Single-residue changes in a minibinder against an intein N-terminal splicing region

The target was the intein N-terminal splicing region from Butyrivibrio.

Target sequence: MGLNMENDDVEVKSTENKKKPTKKTKEMLEENANKIEELRQEQDSLSAVLMDLDNEENALGEKSALNMSVTHKKFGEGTVIKQDGKYIEVKFADVVKKFVLPGCIADKFLEVADNDTFEYYVKSNEIHKKRMNTELKIKSATFAIQRHEDAIEKLNAKFK

Starting binder sequence: MMTKEELKEAIKENAKKLVKIMKDEDINDEEDIEKVKKQIKYFIKLAISSVFKSSDLKFLKFYKQLIDIRGLSVNEILLIIKFFIQEFLKLAN

Backbone model:
Amino acid sequence: MGLNMENDDVEVKSTENKKKPTKKTKEMLEENANKIEELRQEQDSLSAVLMDLDNEENALGEKSALNMSVTHKKFGEGTVIKQDGKYIEVKFADVVKKFVLPGCIADKFLEVADNDTFEYYVKSNEIHKKRMNTELKIKSATFAIQRHEDAIEKLNAKFK
Amino acid sequence: MMTKEELKEAIKENAKKLVKIMKDEDINDEEDIEKVKKQIKYFIKLAISSVFKSSDLKFLKFYKQLIDIRGLSVNEILLIIKFFIQEFLKLAN
Repeated sequence: MGLNMENDDVEVKSTENKKKPTKKTKEMLEENANKIEELRQEQDSLSAVLMDLDNEENALGEKSALNMSVTHKKFGEGTVIKQDGKYIEVKFADVVKKFVLPGCIADKFLEVADNDTFEYYVKSNEIHKKRMNTELKIKSATFAIQRHEDAIEKLNAKFK
Repeated sequence: MMTKEELKEAIKENAKKLVKIMKDEDINDEEDIEKVKKQIKYFIKLAISSVFKSSDLKFLKFYKQLIDIRGLSVNEILLIIKFFIQEFLKLAN
């Protein structure tokens, strides 16, 4: 029988013990994890909405605004003389001004006589607004997920 | 130094200028819209300088980048501002 080495045992065991999570802490961890899953399911649903909006936009097609006649409340009658994607330049009597489609027509900054043209830009504008709203909701969910992940990290740090 | 509530109100006040542009009460070309966007971006930048958590900084930088996109409709800009204010109110302090 060798010498007893028990001189170290109590002190070493005491310093190596970690706090165990309480029932309350485990419930908080589970609640945060459940919120994250809920938010990810919300993001999946919103991504499906984006796909539907892509289909709606494709079905709407493209329309050139070049040479279109418009009327502005202040500047009077004008003609679209340049288009670069969403940007148009409109020549009025003494000035050239820059506007952005589809909002400049859909929100009636520029009036057009042809009702089919007006309705095209109204539909395009609604698709663009819905897309932006949907993308912002997805991003808001991403930020909420990050906050729940941070809460989980802080709860877990108490047991280091 | 502006408080969180003062920054929120400054951004809302500038958003009202966009609503007036939408209602045809002012000149409403891209130049007028960009002037108001510039002022809103200034207040978002001040909000960024008040934030210490990296995750909160990421939100604010996202909205600053988003509002800086050219060619947004007035309604899109107002949506961005709405979501920014909602997230900004969730920040600690």

Every structure described here was predicted, and every binding outcome was inferred from those structures rather than measured.

The first mutant, D29T, altered a binder loop residue that lay against target K97 and F99 and formed a salt bridge with the lysine. With this change, the binder was predicted to bind better, and the mutant became the parent. T29 kept only the F99 contact, while binder R70 settled against target Y87. Removing a charge beside an aromatic ring may have outweighed the lost salt bridge.

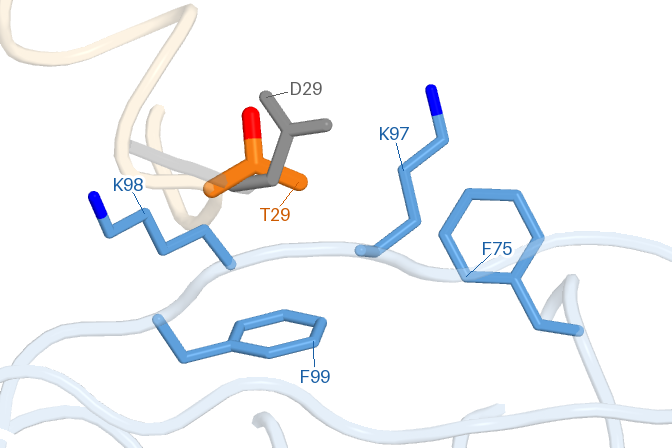
D29T, with the old side chain in gray, the new one in orange and target F75, K97, K98 and F99 in blue. Dashes in these pictures mark polar contacts in a single prediction; the description keeps to bonds found in a majority of the models.

F83I replaced a ring in binder helix 4 that touched target N133, L136 and K137. The model suggested lower affinity than the parent's. Isoleucine reached only L136, and binder E30 and E87 lost contact with target V100 and F143, respectively. The shorter, branched side chain probably covered too little of the target helix.

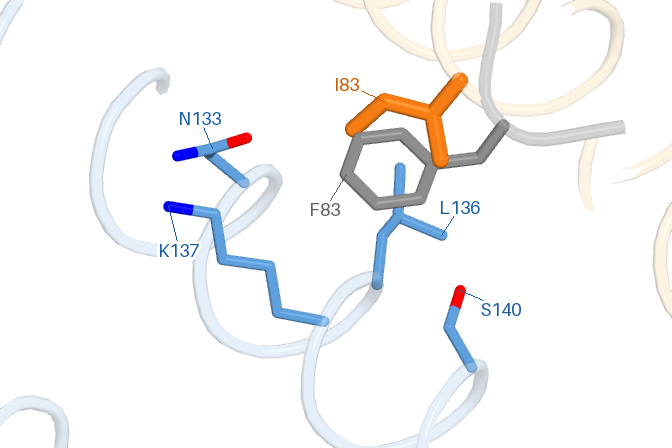
F83I beside target N133, L136, K137 and S140.

T29M returned to the loop, where threonine rested on target F99. Binding was expected to hold, and the parent was kept. Methionine touched target F75 and K97 as well as F99, and binder E31 paired with K97, but the added contacts brought no evident benefit.

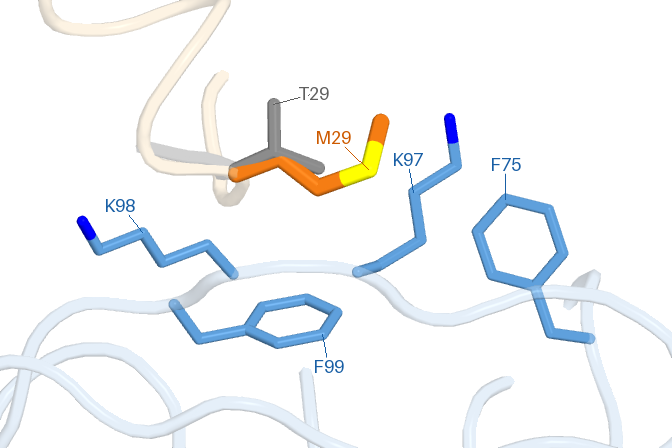
T29M beside target F75, K97, K98 and F99.

E25D shortened a binder loop residue with no persistent target contact. Neither parent nor mutant was clearly the better predicted binder. Aspartate also found no partner, presumably because the position lay outside the interface.

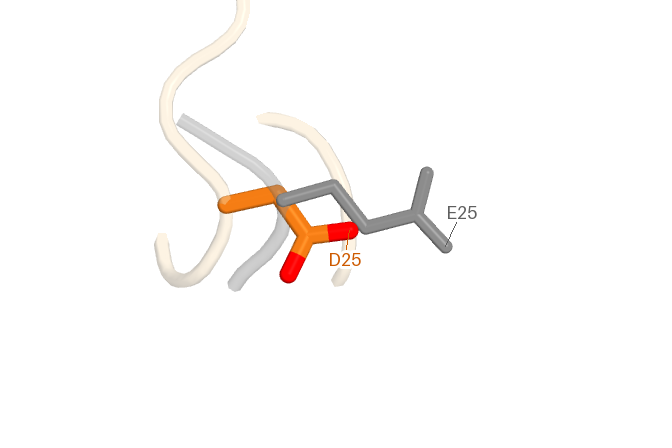
E25D, with no target residue near enough to draw.

K53R exchanged basic residues at another loop position that made no stable contact in the parent. With arginine in place, modelled binding was about the same. The charge was conserved, and the new side chain did not engage the target either.

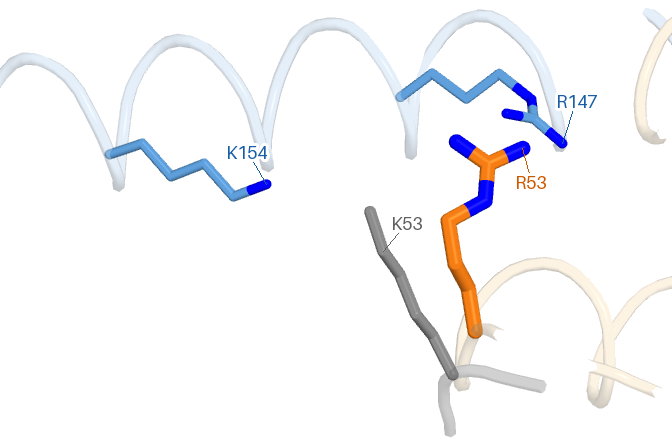
K53R with target R147 and K154.

F59D put an acid in binder helix 3, where phenylalanine had leaned on target F143. The model placed affinity far below the parent's. Aspartate only grazed target Q146, and new contacts elsewhere, including binder Y63 with F143, did not compensate. A carboxylate was probably a poor substitute for nonpolar surface beside that ring.

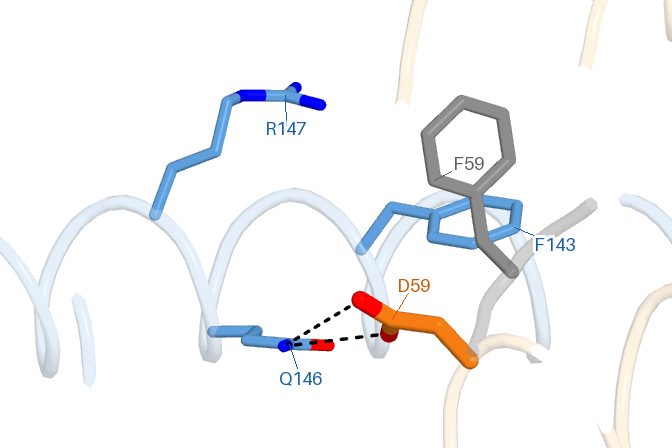
F59D near target F143, Q146 and R147.

F59V replaced the same partner of target F143 with a small, branched hydrophobic residue. Binding was expected to rise, and this mutant, D29T+F59V, became the parent. Valine retained the F143 contact, suggesting that the position needed nonpolar character more than a ring. The contacts did not explain its advantage over phenylalanine.

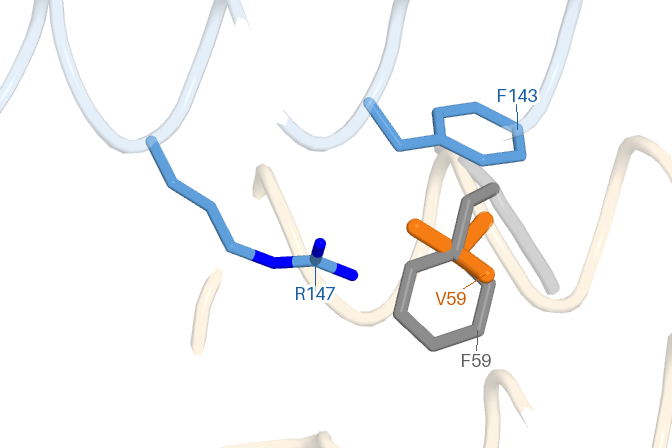
F59V near target F143 and R147.

F83R introduced a positive charge where the binder's ring lay across target L136 and K137. Of the two designs, the parent was by far the better predicted binder. Arginine still touched L136 and formed a hydrogen bond with target N133, but its charge sat close to K137. Repulsion probably compounded the loss of the ring.

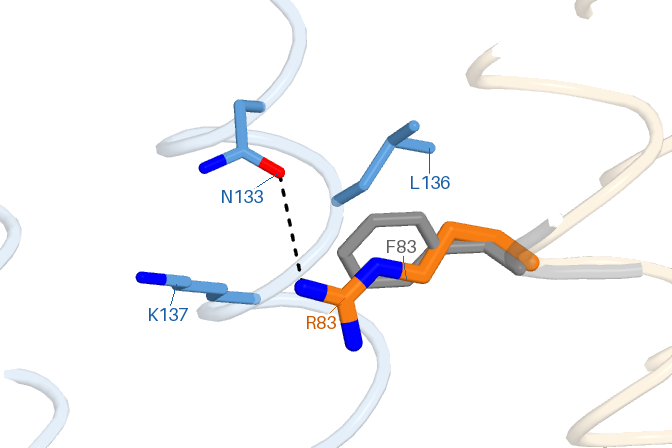
F83R beside target N133, L136 and K137.

L79A truncated a leucine in binder helix 4 that nestled against target M132 and N133. With alanine there, the binder was predicted to bind much worse. The methyl group scarcely reached those residues or target L136, which likely left a gap between the helices.

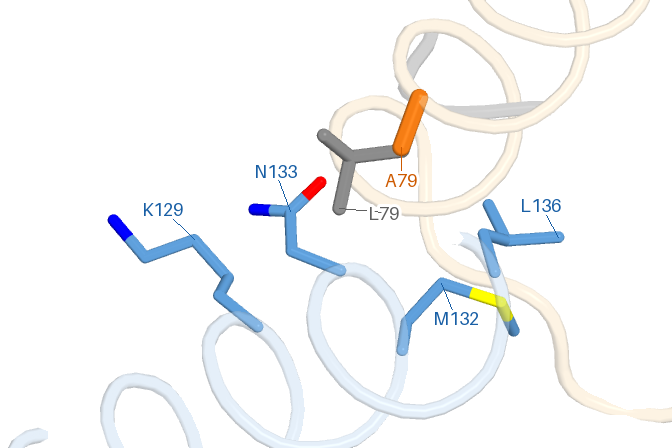
L79A facing target K129, M132, N133 and L136.

E76Y placed an aromatic residue where binder glutamate had contacted target M132. The model suggested a large loss of affinity. Tyrosine lay against target H128 and K129 instead, and binder N75 lost its own contact with K129. The bulky ring may have disturbed its neighbor while giving up the fit against M132.

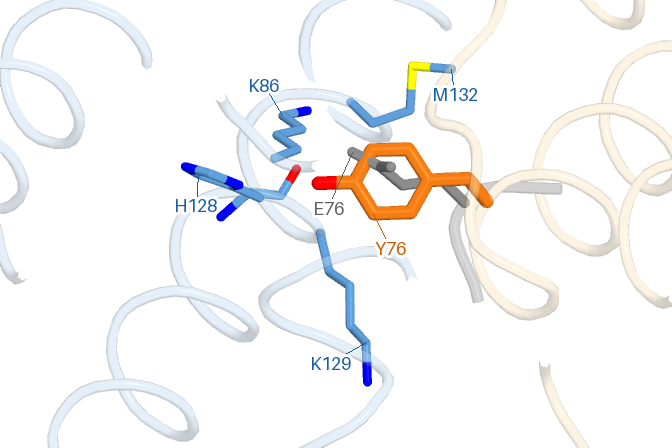
E76Y among target K86, H128, K129 and M132.

I80A trimmed another helix 4 residue that bore on target M132. Binding was expected to fall. Alanine made only glancing contact with target M132 and L136, although binder L66 now touched M132. That substitute contact apparently did not make up for the isoleucine's nonpolar bulk.

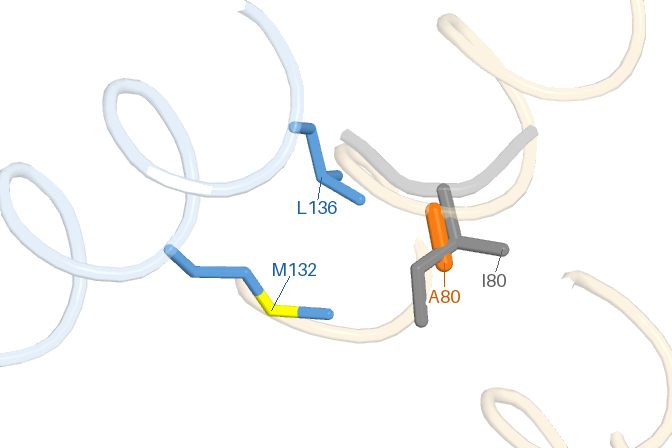
I80A facing target M132 and L136.

F62L removed a ring in binder helix 3 that spanned target L136, K139 and F143. The predictions favored the parent by a wide margin. Leucine kept K139 and F143 but lost L136, suggesting that a hydrophobic residue here also had to be large enough to bridge the patch.

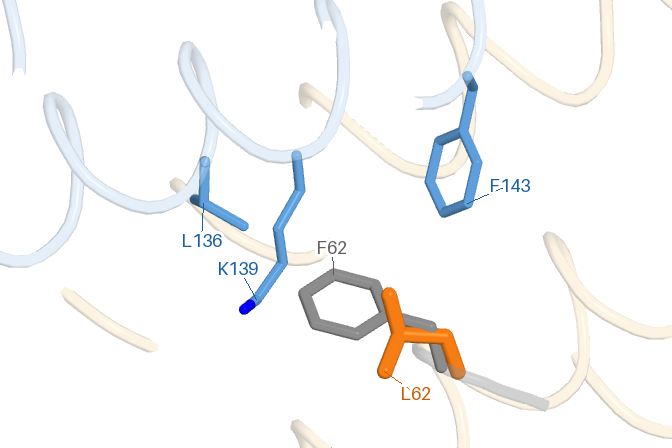
F62L against target L136, K139 and F143.

L79S substituted a small polar residue for the leucine adjoining target M132 and N133. With this change, computed binding was much weaker. Serine hardly met either residue, and binder E87 lost contact with target F143. Like alanine, it was probably too small to fill the space.

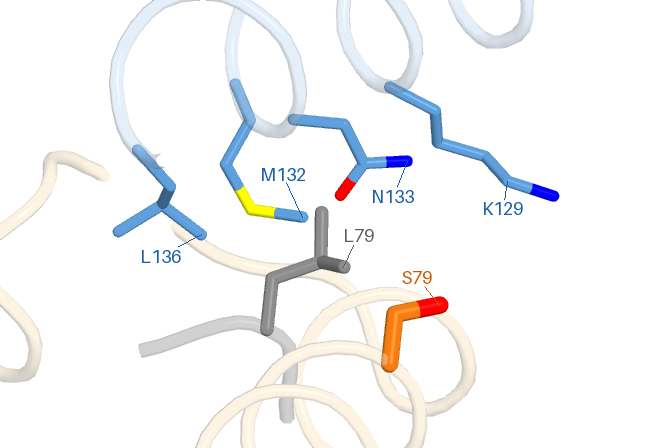
L79S with target K129, M132, N133 and L136.

L79K gave the same position, beside target M132 and N133, a long charged side chain. The model put affinity far lower than the parent's. Lysine reached N133 but no longer rested on M132. Taken together, the changes at this site suggested a need for both bulk and nonpolar character.

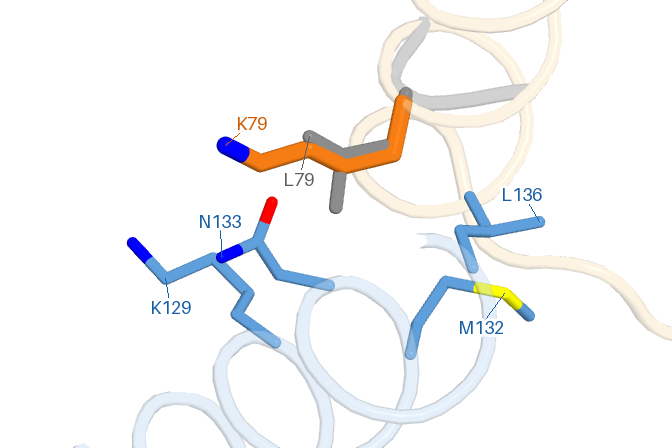
L79K opposite target K129, M132, N133 and L136.

L66M altered a binder helix 3 residue that only brushed target L136. Binding was expected to stay about level, and leucine was retained. Methionine reached target M132, perhaps adding little because binder E76, L79 and I80 already surrounded it.

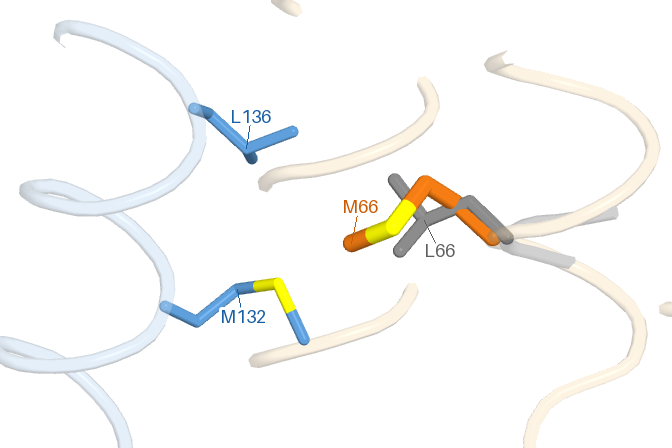
L66M near target M132 and L136.

L91F enlarged a loop residue near the binder's C terminus that had marginal contact with target R147. Of the pair, the parent was predicted to bind far better. The mutant could not be placed on the target with confidence, so no specific contact could account for the loss.

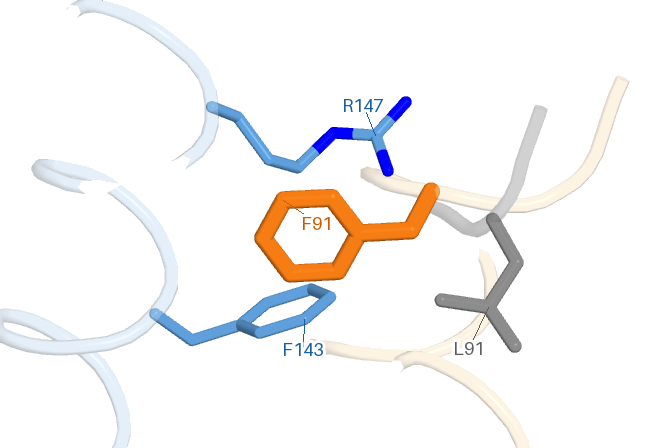
L91F with target F143 and R147.

E87D shortened a helix 4 glutamate that formed a hydrogen bond with target S140, touched F143 and made a salt bridge with R147. With aspartate in place, predicted binding was essentially unchanged, and the parent stood. Only the S140 hydrogen bond survived, implying that the other contacts contributed little.

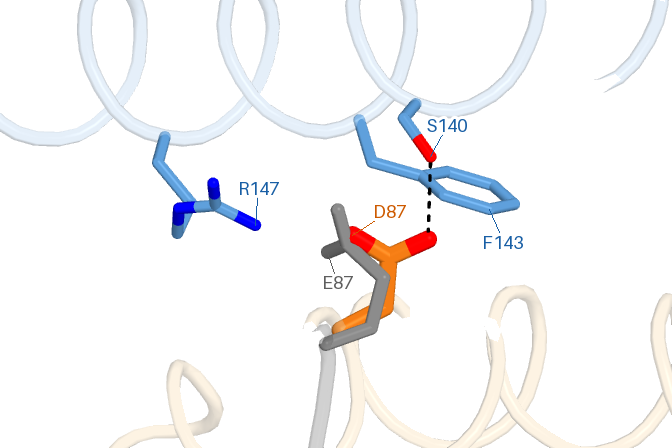
E87D beside target S140, F143 and R147.

The best design was therefore D29T+F59V, which had a confidently modelled interface and was predicted to bind far better than the starting binder.

Final binder sequence: MMTKEELKEAIKENAKKLVKIMKDEDINTEEDIEKVKKQIKYFIKLAISSVFKSSDLKVLKFYKQLIDIRGLSVNEILLIIKFFIQEFLKLAN

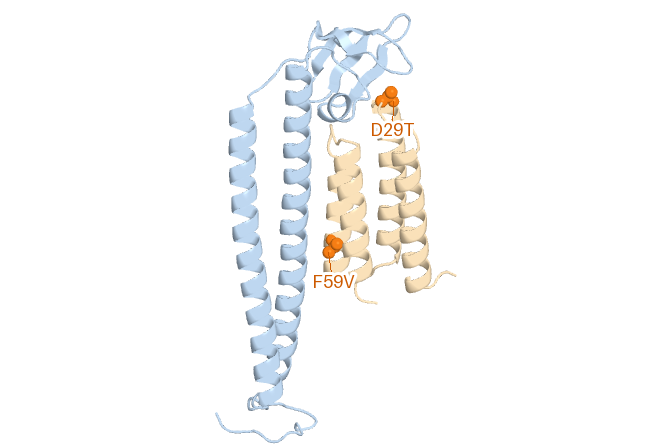
The final complex, with the target in pale blue, the binder in pale orange and the side chains of D29T+F59V as orange spheres.

Overall, the predictions favored close nonpolar packing of binder helices 3 and 4 along the target helix bearing M132, L136 and F143. They preferred phenylalanine at binder positions 62 and 83, bulky aliphatic residues at 79 and 80, and valine over phenylalanine at 59. At binder position 29, beside target F99, uncharged threonine was preferred to aspartate, and methionine served about equally well.

Polar contacts bordered this core. Binder position 87 accepted either acid, each bonding to target S140. Hydrogen bonds from binder N75 to target D107, and from the backbones of binder E30 and G71 to target K98 and Y87, were present in the final design, although those positions were never varied. The predictions argued against shrinking the side chains at binder positions 62, 79, 80 or 83, against the charged residues tried at 59, 79 and 83, and against adding aromatic bulk at 76 or 91.